# Minibinder against lumazine synthase from *Chloroflexus aurantiacus*

The target was 6,7-dimethyl-8-ribityllumazine synthase, an enzyme of riboflavin biosynthesis; the chain used may be one domain of it. The binder was a helical minibinder of 79 residues. Every structure here was modelled and every outcome computed, so any effect on binding is a prediction, not a measurement.

Target sequence: MTIYEGTYIGSGLRIAIVVSRWNDLITNRLLEGARDGLLRHGVAADHIDIAWVPGSFELPLVCHRLAESSRYDAIIALGAVIRGATTHHEHVAAAASSGIAQVSLQTGVPCIFGVITTDNIEQAIERAGTKAGNKGFEAATAAIEMATLLQRLNG

Starting binder sequence: HSSSDAEEERNARYLQQASEFVQALAKGGGGSLTDESKREIVHWLIDQLRKFVKKNPDLNPRMQEIVKVLFRKLRKLLQ

Structure prediction before any mutation:
Amino acid sequence: MTIYEGTYIGSGLRIAIVVSRWNDLITNRLLEGARDGLLRHGVAADHIDIAWVPGSFELPLVCHRLAESSRYDAIIALGAVIRGATTHHEHVAAAASSGIAQVSLQTGVPCIFGVITTDNIEQAIERAGTKAGNKGFEAATAAIEMATLLQRLNG
Amino acid sequence: HSSSDAEEERNARYLQQASEFVQALAKGGGGSLTDESKREIVHWLIDQLRKFVKKNPDLNPRMQEIVKVLFRKLRKLLQ
């Protein structure tokens, strides 16, 4: 019986973060959480690249371009979608979720979905909390685990 | 950083978001957050506003007043 597991040892990994500017006070907290998670697990600061996009709907395109470049071991997608007066937020969240999943499958580079979807800003503040309570930090540890898992699967 | 019409619109949206964020924290928003976590978020937001002001030295008088009010409210939340 062979068991394949990733690790939380980020040394040597190259990670790209794609972050939505919509709700940018929240997404800046997610970005800081993601950077903190990567740095604490040994990813070098100069191995982390950051790209900003206008909104969560635009995340899949840029993630796909970065994944196709073969320069990264994992991609982290960060965004915040907060319920508005219409159902528009549901369409944006669904499009981002589906598109990010397709990037991973089509490129073989893990693209971690770090987009929070909440009913209000209070819930978003909770999800962009400190350390382990921060979705960006969680996304960083998942990115390292997936990158190292795939390295073991590939040989 | 120049003060164009598009830049002023972006700055106004930023300050509106900051105002909503501060209002949520003041009303006890994030009710599952500990007092320590709230204080950390307040300190972080103060730093973000300082960075915003540094990047935008040409804020119009209305925006400057909004920033002063937000700093005052955030400092009060730390007391």

## The site

The site on the target combined two helical stretches and a loop. The first stretch ran from Asp24 to Glu32, just after a loop holding Arg21, Trp22 and Asn23. The second ran from Ile121 to Glu126, and the loop from Ala128 to Lys131 followed it. Leu25, Ile26, Ile121 and Ile125 gave the site a greasy centre. Charged residues surrounded it: Asp24, Glu32, Glu122 and Glu126 were acidic, while Arg21, Arg29 and Lys131 were basic.

The binder met this surface with helix 1, helix 2 and the loop between them. In each trial below, swaps were made in the best design so far, called the parent sequence.

## 1. p.Phe21His and p.Ser32Ala

In the p.Phe21His and p.Ser32Ala variant, the predicted bond with the target was weaker than in the parent sequence, which was kept. Binder Phe21, on helix 1, had lain against target Leu25, Ile26 and Ile125. Binder Ser32, in the loop, had hydrogen-bonded to target Glu126. The model could not place either new side chain reliably. Histidine is more polar than phenylalanine, which probably suited the greasy patch less well, but the two swaps were not tested apart.

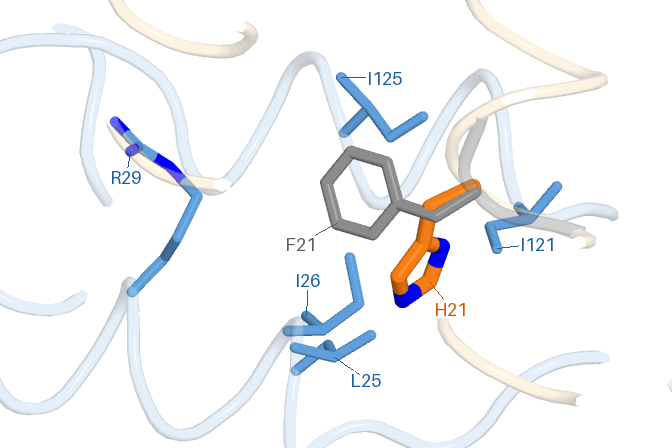
Close-up of p.Phe21His, laid onto the earlier design's pose, with the old side chain in gray, the new one in orange and target residues including Leu25, Ile26 and Ile125 in blue. Only one of the repeated predictions is pictured each time, with dashes for its possible hydrogen bonds; only those that persist from model to model count as bonds in the text.

## 2. p.Leu25Met and p.Leu33Arg

With p.Leu25Met and p.Leu33Arg in place, the binder was predicted to underperform the parent sequence, so neither swap was carried forward. Binder Leu25, near the end of helix 1, had made only slight contact with target Ile125. Binder Leu33, in the loop, had rested on target Glu126. Neither replacement settled into a dependable position in the model. An arginine near an acidic residue might have been expected to help, and the contacts do not explain why the pair fared worse.

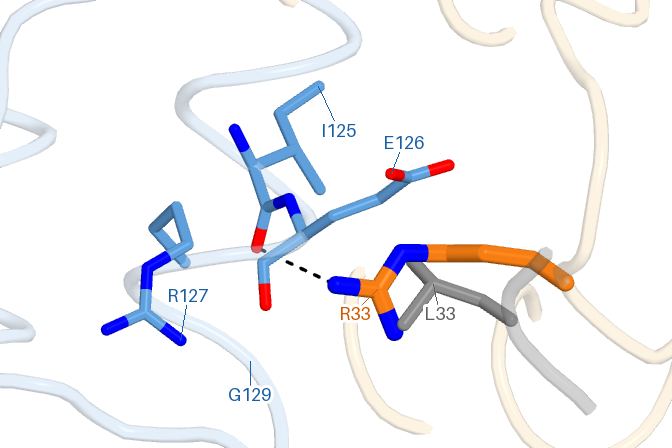
Close-up of p.Leu33Arg, with target residues Ile125, Glu126, Arg127 and Gly129.

## 3. p.Leu33Met

With p.Leu33Met introduced, the predicted affinity of the binder for the target held roughly steady, and the parent sequence stayed as it was. Leucine at this loop position had touched target Glu126; methionine lay against target Ile125 instead. Elsewhere, binder Lys27 gained a salt bridge with target Glu122. Both side chains are nonpolar and similar in size, which may be why the exchange cost little.

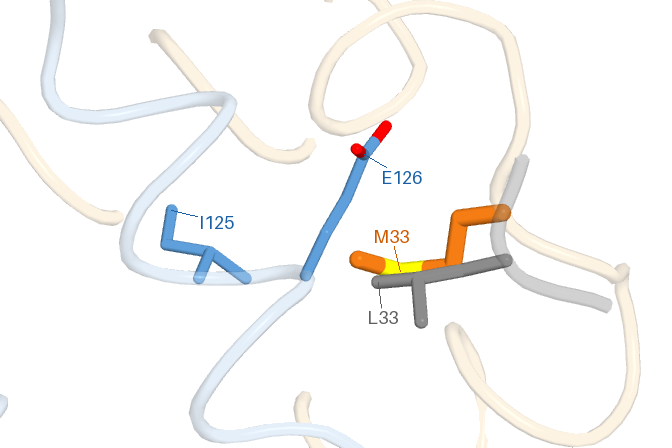
Close-up of p.Leu33Met, with target residues Ile125 and Glu126.

## 4. p.Tyr14Asp

In the p.Tyr14Asp variant, the predicted bond with the target was weaker than in the parent sequence, which was retained. Binder Tyr14, on helix 1, had placed its ring against target Leu25. The model gave no trustworthy position for the aspartate. The likely problem was charge: the swap put a negative side chain close to target Asp24, which is also negative.

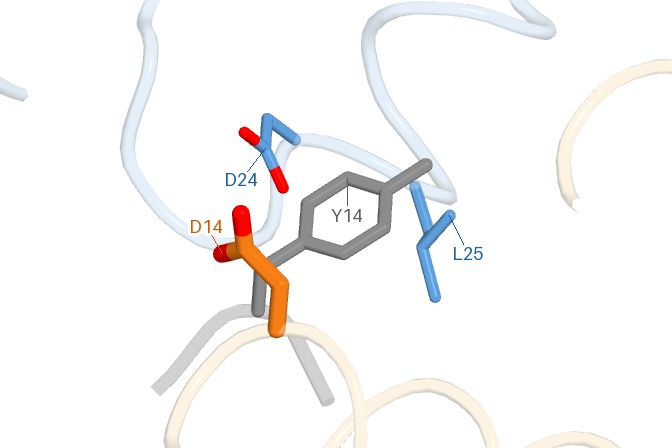
Close-up of p.Tyr14Asp, with target residues Asp24 and Leu25.

## 5. p.Phe21Ile and p.Ser37Asp

With p.Phe21Ile and p.Ser37Asp in place, the binder was predicted to outperform the parent sequence, and both swaps were carried forward. On helix 1, isoleucine kept the contact with target Leu25 and added Ile121, giving up Ile26 and Ile125. On helix 2, Ser37 had only grazed target Thr130, whereas Asp37 sat firmly against it. Binder Arg13 also gained contact with target Trp22, while binder Glu40 lost Thr130. Isoleucine is smaller than phenylalanine but still greasy, which plausibly suited the patch; the share owed to each swap is unknown.

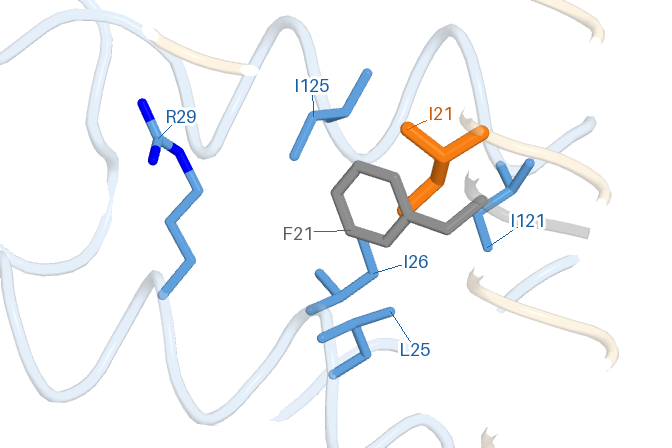
Close-up of p.Phe21Ile, with target residues including Leu25, Ile26, Ile121 and Ile125.

## 6. p.Ala18Gln and p.Glu20Leu

With p.Ala18Gln and p.Glu20Leu introduced, the predicted affinity of the binder for the target fell by a large margin, and the parent sequence was kept. Both positions were on helix 1. Ala18 had come just within reach of target Leu25, and Glu20 had lain against target Ile121. Neither new side chain had a reliable modelled position. Glutamine is much bulkier than alanine and may have crowded the helix against the target, though the trial cannot separate its effect from that of Leu20.

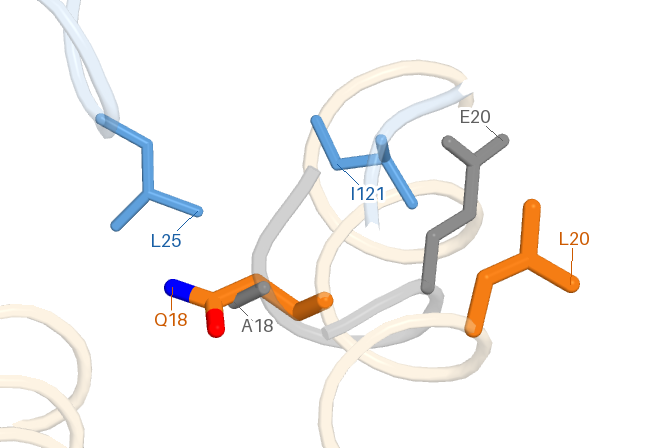
Close-up of p.Glu20Leu and p.Ala18Gln, with target residues Leu25 and Ile121.

## 7. p.Arg13Leu and p.Leu45Ile

In the p.Arg13Leu and p.Leu45Ile variant, the predicted bond with the target was weaker than in the parent sequence, and neither swap was adopted. On helix 1, Leu13 still covered target Trp22, as Arg13 had. On helix 2, Leu45 had rested on target Leu25, but Ile45 held no steady contact. Binder Gln17 also lost its hydrogen bonds to target Asp24 and to the backbone of Leu25, while binder Ile21 gained Ile26. The lost polar contacts may account for the drop, but which swap disturbed them is unclear.

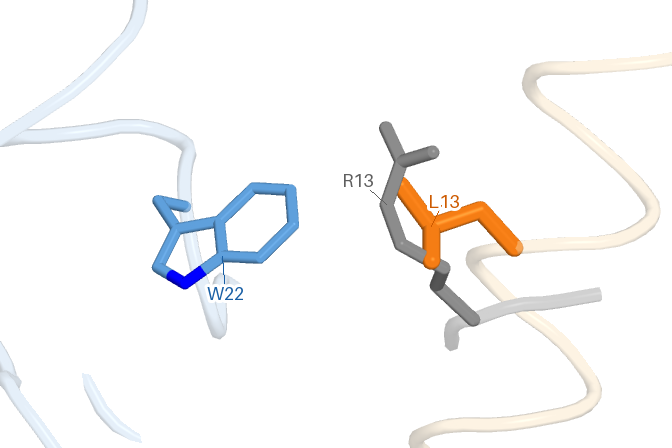
Close-up of p.Arg13Leu, with target residue Trp22.

## 8. p.Arg13His

With p.Arg13His in place, the binder was predicted to match the parent sequence, more or less, and the arginine stayed. Both side chains lay against target Trp22 from helix 1, and no other contact changed. Histidine's flat aromatic ring can rest on tryptophan, which probably made up for the loss of the longer arginine.

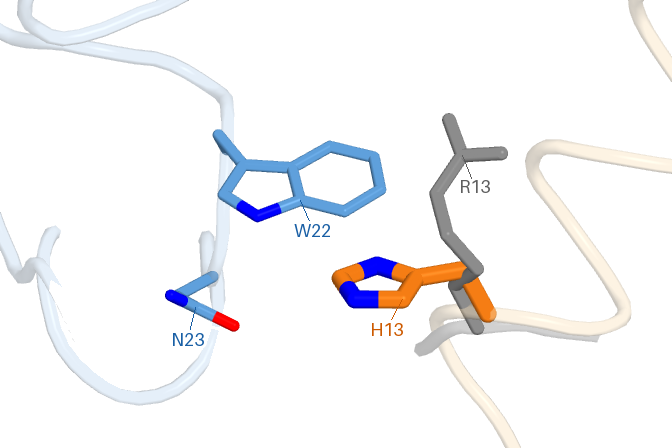
Close-up of p.Arg13His, with target residues Trp22 and Asn23.

## 9. p.Arg10Phe

With p.Arg10Phe introduced, the predicted affinity of the binder for the target held about steady, and the parent sequence did not change. Binder Arg10, on helix 1, had sat near target Arg21, a pairing of like charges. Phenylalanine removed that clash and lay against Arg21. Binder Ile41 gained target Thr130, but binder Trp44 lost its hydrogen bond to target Glu32. Those gains and losses may have cancelled out.

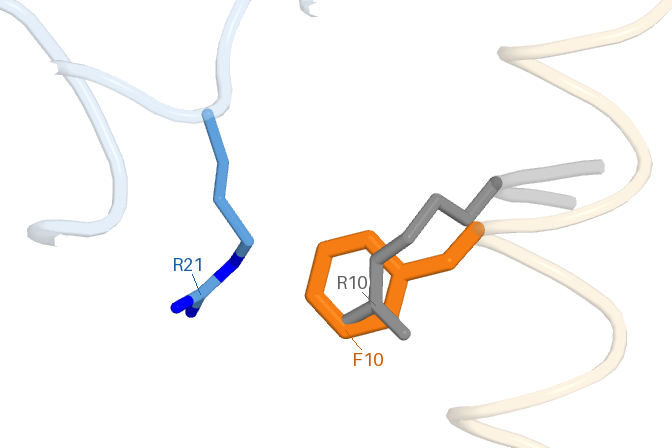
Close-up of p.Arg10Phe, with target residue Arg21.

## 10. p.Ala24Val

In the p.Ala24Val variant, the predicted bond with the target was stronger than in the parent sequence, and the swap was carried forward. On helix 1, both alanine and valine rested on target Glu122. The backbone of binder Ser32 also gained a hydrogen bond to target Glu126. This was the only swap, so the gain belongs to it; valine's larger nonpolar surface probably filled the contact better.

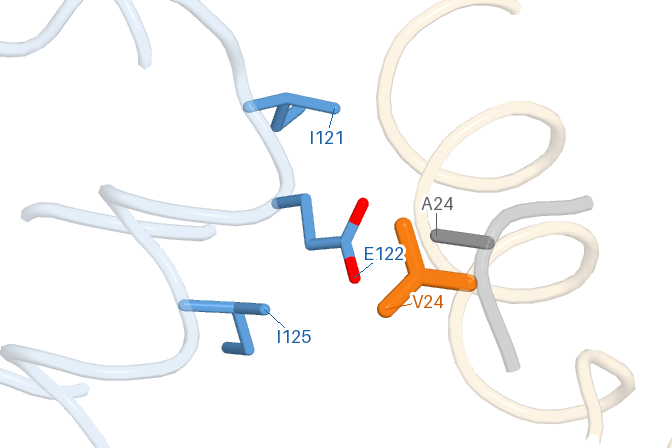
Close-up of p.Ala24Val, with target residues Ile121, Glu122 and Ile125.

## 11. p.Glu20Gln and p.Ile41Trp

With p.Glu20Gln and p.Ile41Trp in place, the binder was predicted to outperform the parent sequence by a wide margin, and both swaps were kept. On helix 1, Glu20 had lain against target Ile121, which Gln20 touched only lightly. On helix 2, Ile41 had met target Ile125; Trp41 held that contact and added Arg29 and Ala128. Binder Gln17 gained a hydrogen bond to the backbone of target Ile26, and binder Ile21 and Val24 both reached Ile125. Tryptophan's broad aromatic surface is a likely contributor, but the swaps were never separated.

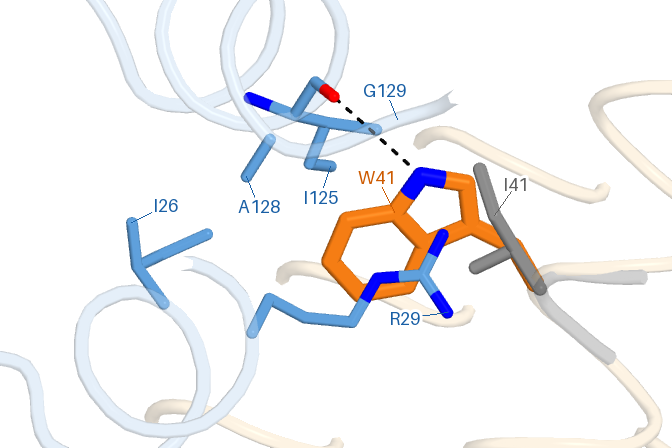
Close-up of p.Ile41Trp, with target residues Ile26, Arg29, Ile125, Ala128 and Gly129.

## 12. p.Arg13His and p.Gln17Leu

With p.Arg13His and p.Gln17Leu introduced, the predicted affinity of the binder for the target fell, and the parent sequence was kept. On helix 1, His13 stayed on target Trp22 and gained a hydrogen bond to Asn23. Leu17 still lay against target Asn23 and Leu25, but it lost glutamine's hydrogen bonds to Asp24 and to the backbones of Leu25 and Ile26. Binder Val24 gained Ile121 as Ile21 lost it, and binder Trp44 lost its hydrogen bond to Glu32. Leucine's side chain cannot hydrogen-bond, a probable cause. In an earlier parent p.Arg13His alone had made little difference, which also points towards position 17 without proving it.

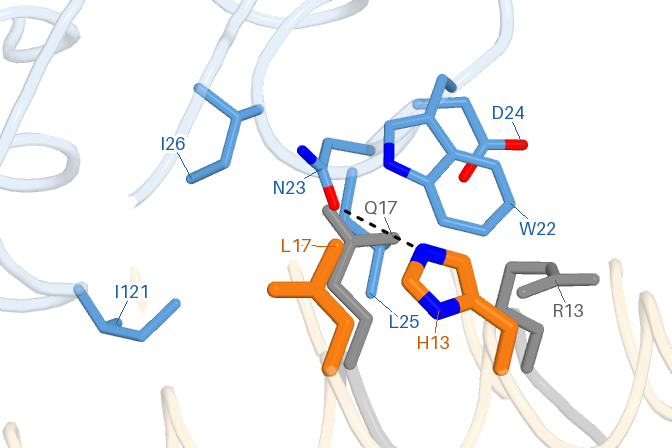
Close-up of p.Gln17Leu and p.Arg13His, with target residues including Trp22, Asn23, Asp24 and Leu25.

## 13. p.Tyr14Thr

In the p.Tyr14Thr variant, the predicted bond with the target was stronger than in the parent sequence, and the swap was carried forward. Tyrosine, on helix 1, had touched only target Leu25. Threonine kept that contact, lay against Asp24 as well and formed a hydrogen bond with it. A small, uncharged side chain able to hydrogen-bond seems to have suited this acidic neighbour, where aspartate earlier had not.

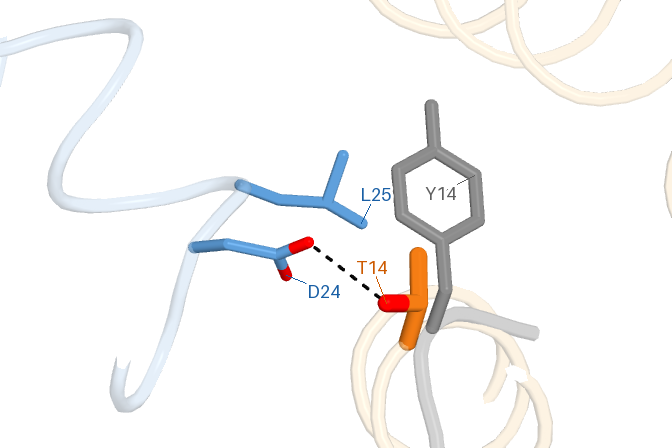
Close-up of p.Tyr14Thr, with target residues Asp24 and Leu25.

## 14. p.Ser32Tyr

With p.Ser32Tyr in place, the binder was predicted to match the parent sequence closely, and the serine stayed. In the loop, Ser32 had hydrogen-bonded to target Glu126; Tyr32 lay against the same residue without that bond. The larger contact area of the tyrosine may have offset the lost hydrogen bond.

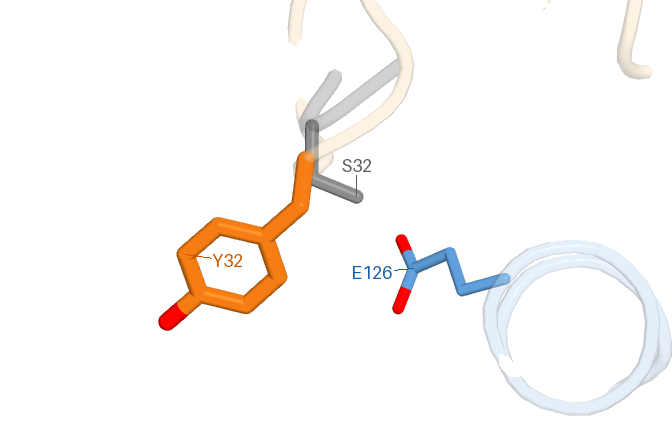
Close-up of p.Ser32Tyr, with target residue Glu126.

## 15. p.Ala18Leu and p.Lys27Asn

With p.Ala18Leu and p.Lys27Asn introduced, the predicted affinity of the binder for the target fell sharply, and neither swap was adopted. On helix 1, Leu18 made fuller contact with target Leu25 than Ala18 had. In the loop, Lys27 had formed a salt bridge with target Glu122, and Asn27 held no steady contact. The backbones of binder Gly30 and Gly31 gained hydrogen bonds to target Glu122 and Glu126, but binder Thr14 lost its contacts with Asp24. Asparagine has no charge to offer Glu122, which may explain part of the loss; the share owed to Leu18 is unknown.

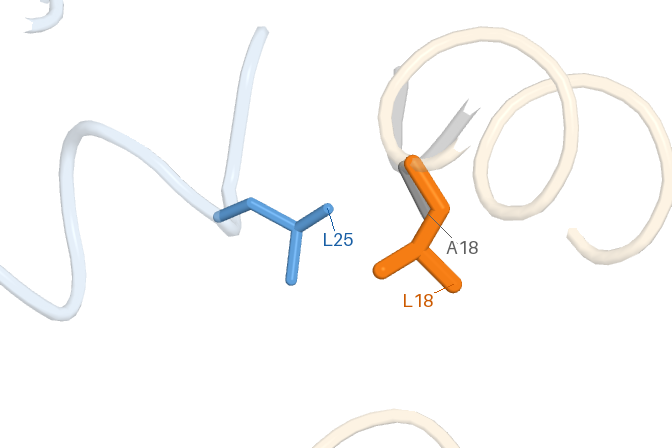
Close-up of p.Ala18Leu, with target residue Leu25.

## 16. p.Leu70His

In the p.Leu70His variant, the predicted bond with the target was about as strong as in the parent sequence, which was left unchanged. Position 70, on helix 3, held no steady contact with the target before or after. Binder Gln17 exchanged its hydrogen bonds to the Asp24 side chain and the Ile26 backbone for others to Asn23 and the Asp24 backbone. The distance of residue 70 from the target fits the small effect.

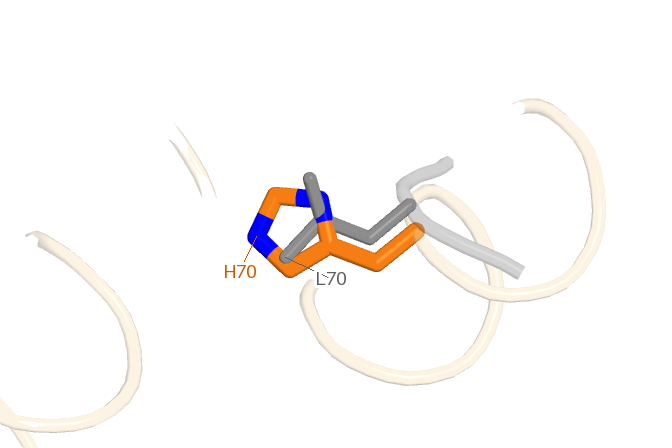
Close-up of p.Leu70His, with no target residue close enough to be drawn.

## 17. p.Asp35Ala and p.Trp44Ser

With p.Asp35Ala and p.Trp44Ser in place, the binder was predicted to underperform the parent sequence, which was kept. Both positions were on helix 2. Residue 35 had no steady target contact in either form. Trp44 had covered target Leu25, Asn28, Arg29 and Glu32 and hydrogen-bonded to Glu32; Ser44 touched only Arg29. Binder Gln17 and Asp37 picked up new contacts, but Thr14 lost Asp24 and Gln17 lost its hydrogen bond to that residue. Serine is probably too small to replace the tryptophan's contacts, although p.Asp35Ala was not tested alone.

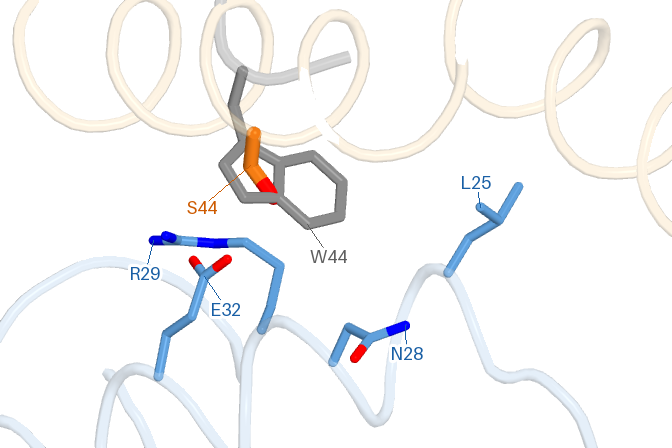
Close-up of p.Trp44Ser, with target residues Leu25, Asn28, Arg29 and Glu32.

## Final sequence

The best design overall was the parent sequence left by trial 13. It carried p.Tyr14Thr, p.Glu20Gln, p.Phe21Ile, p.Ala24Val, p.Ser37Asp and p.Ile41Trp, and was predicted to bind far more strongly than the starting design.

Final binder sequence: HSSSDAEEERNARTLQQASQIVQVLAKGGGGSLTDEDKREWVHWLIDQLRKFVKKNPDLNPRMQEIVKVLFRKLRKLLQ

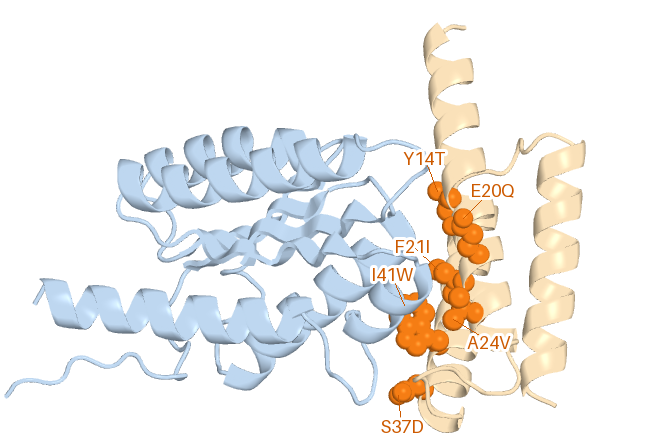
The whole final complex, with the target in pale blue, the binder in pale orange and the side chains that differ from the start shown as orange spheres.

## What this target wants from a binder

The predictions favored a greasy core ringed by polar and charged contacts. On helix 1, position 21 favored a nonpolar side chain, with isoleucine reaching target Leu25, Ile121 and Ile125. Valine at 24 beat alanine. On helix 2, tryptophans at 41 and 44 covered much of the site, and leucine at 45 met Leu25. The evidence for 21, 41, 44 and 45 came from paired swaps, so it is less certain than that for 24.

Around the core, position 14 favored threonine, small and uncharged, beside target Asp24. Gln17 appeared valuable for its hydrogen bonds, and Lys27 for its charge opposite Glu122, though both were tested only in pairs. Asp37 lay by Thr130 and also bonded to the backbone of Lys131 in the final model. Positions 10, 13, 32 and 33 each tolerated at least one change.

The predictions advised against a negative charge at 14. They also gave reason for caution over larger side chains at 18, and over losing the polar side chain at 17, the lysine at 27 or the tryptophan at 44.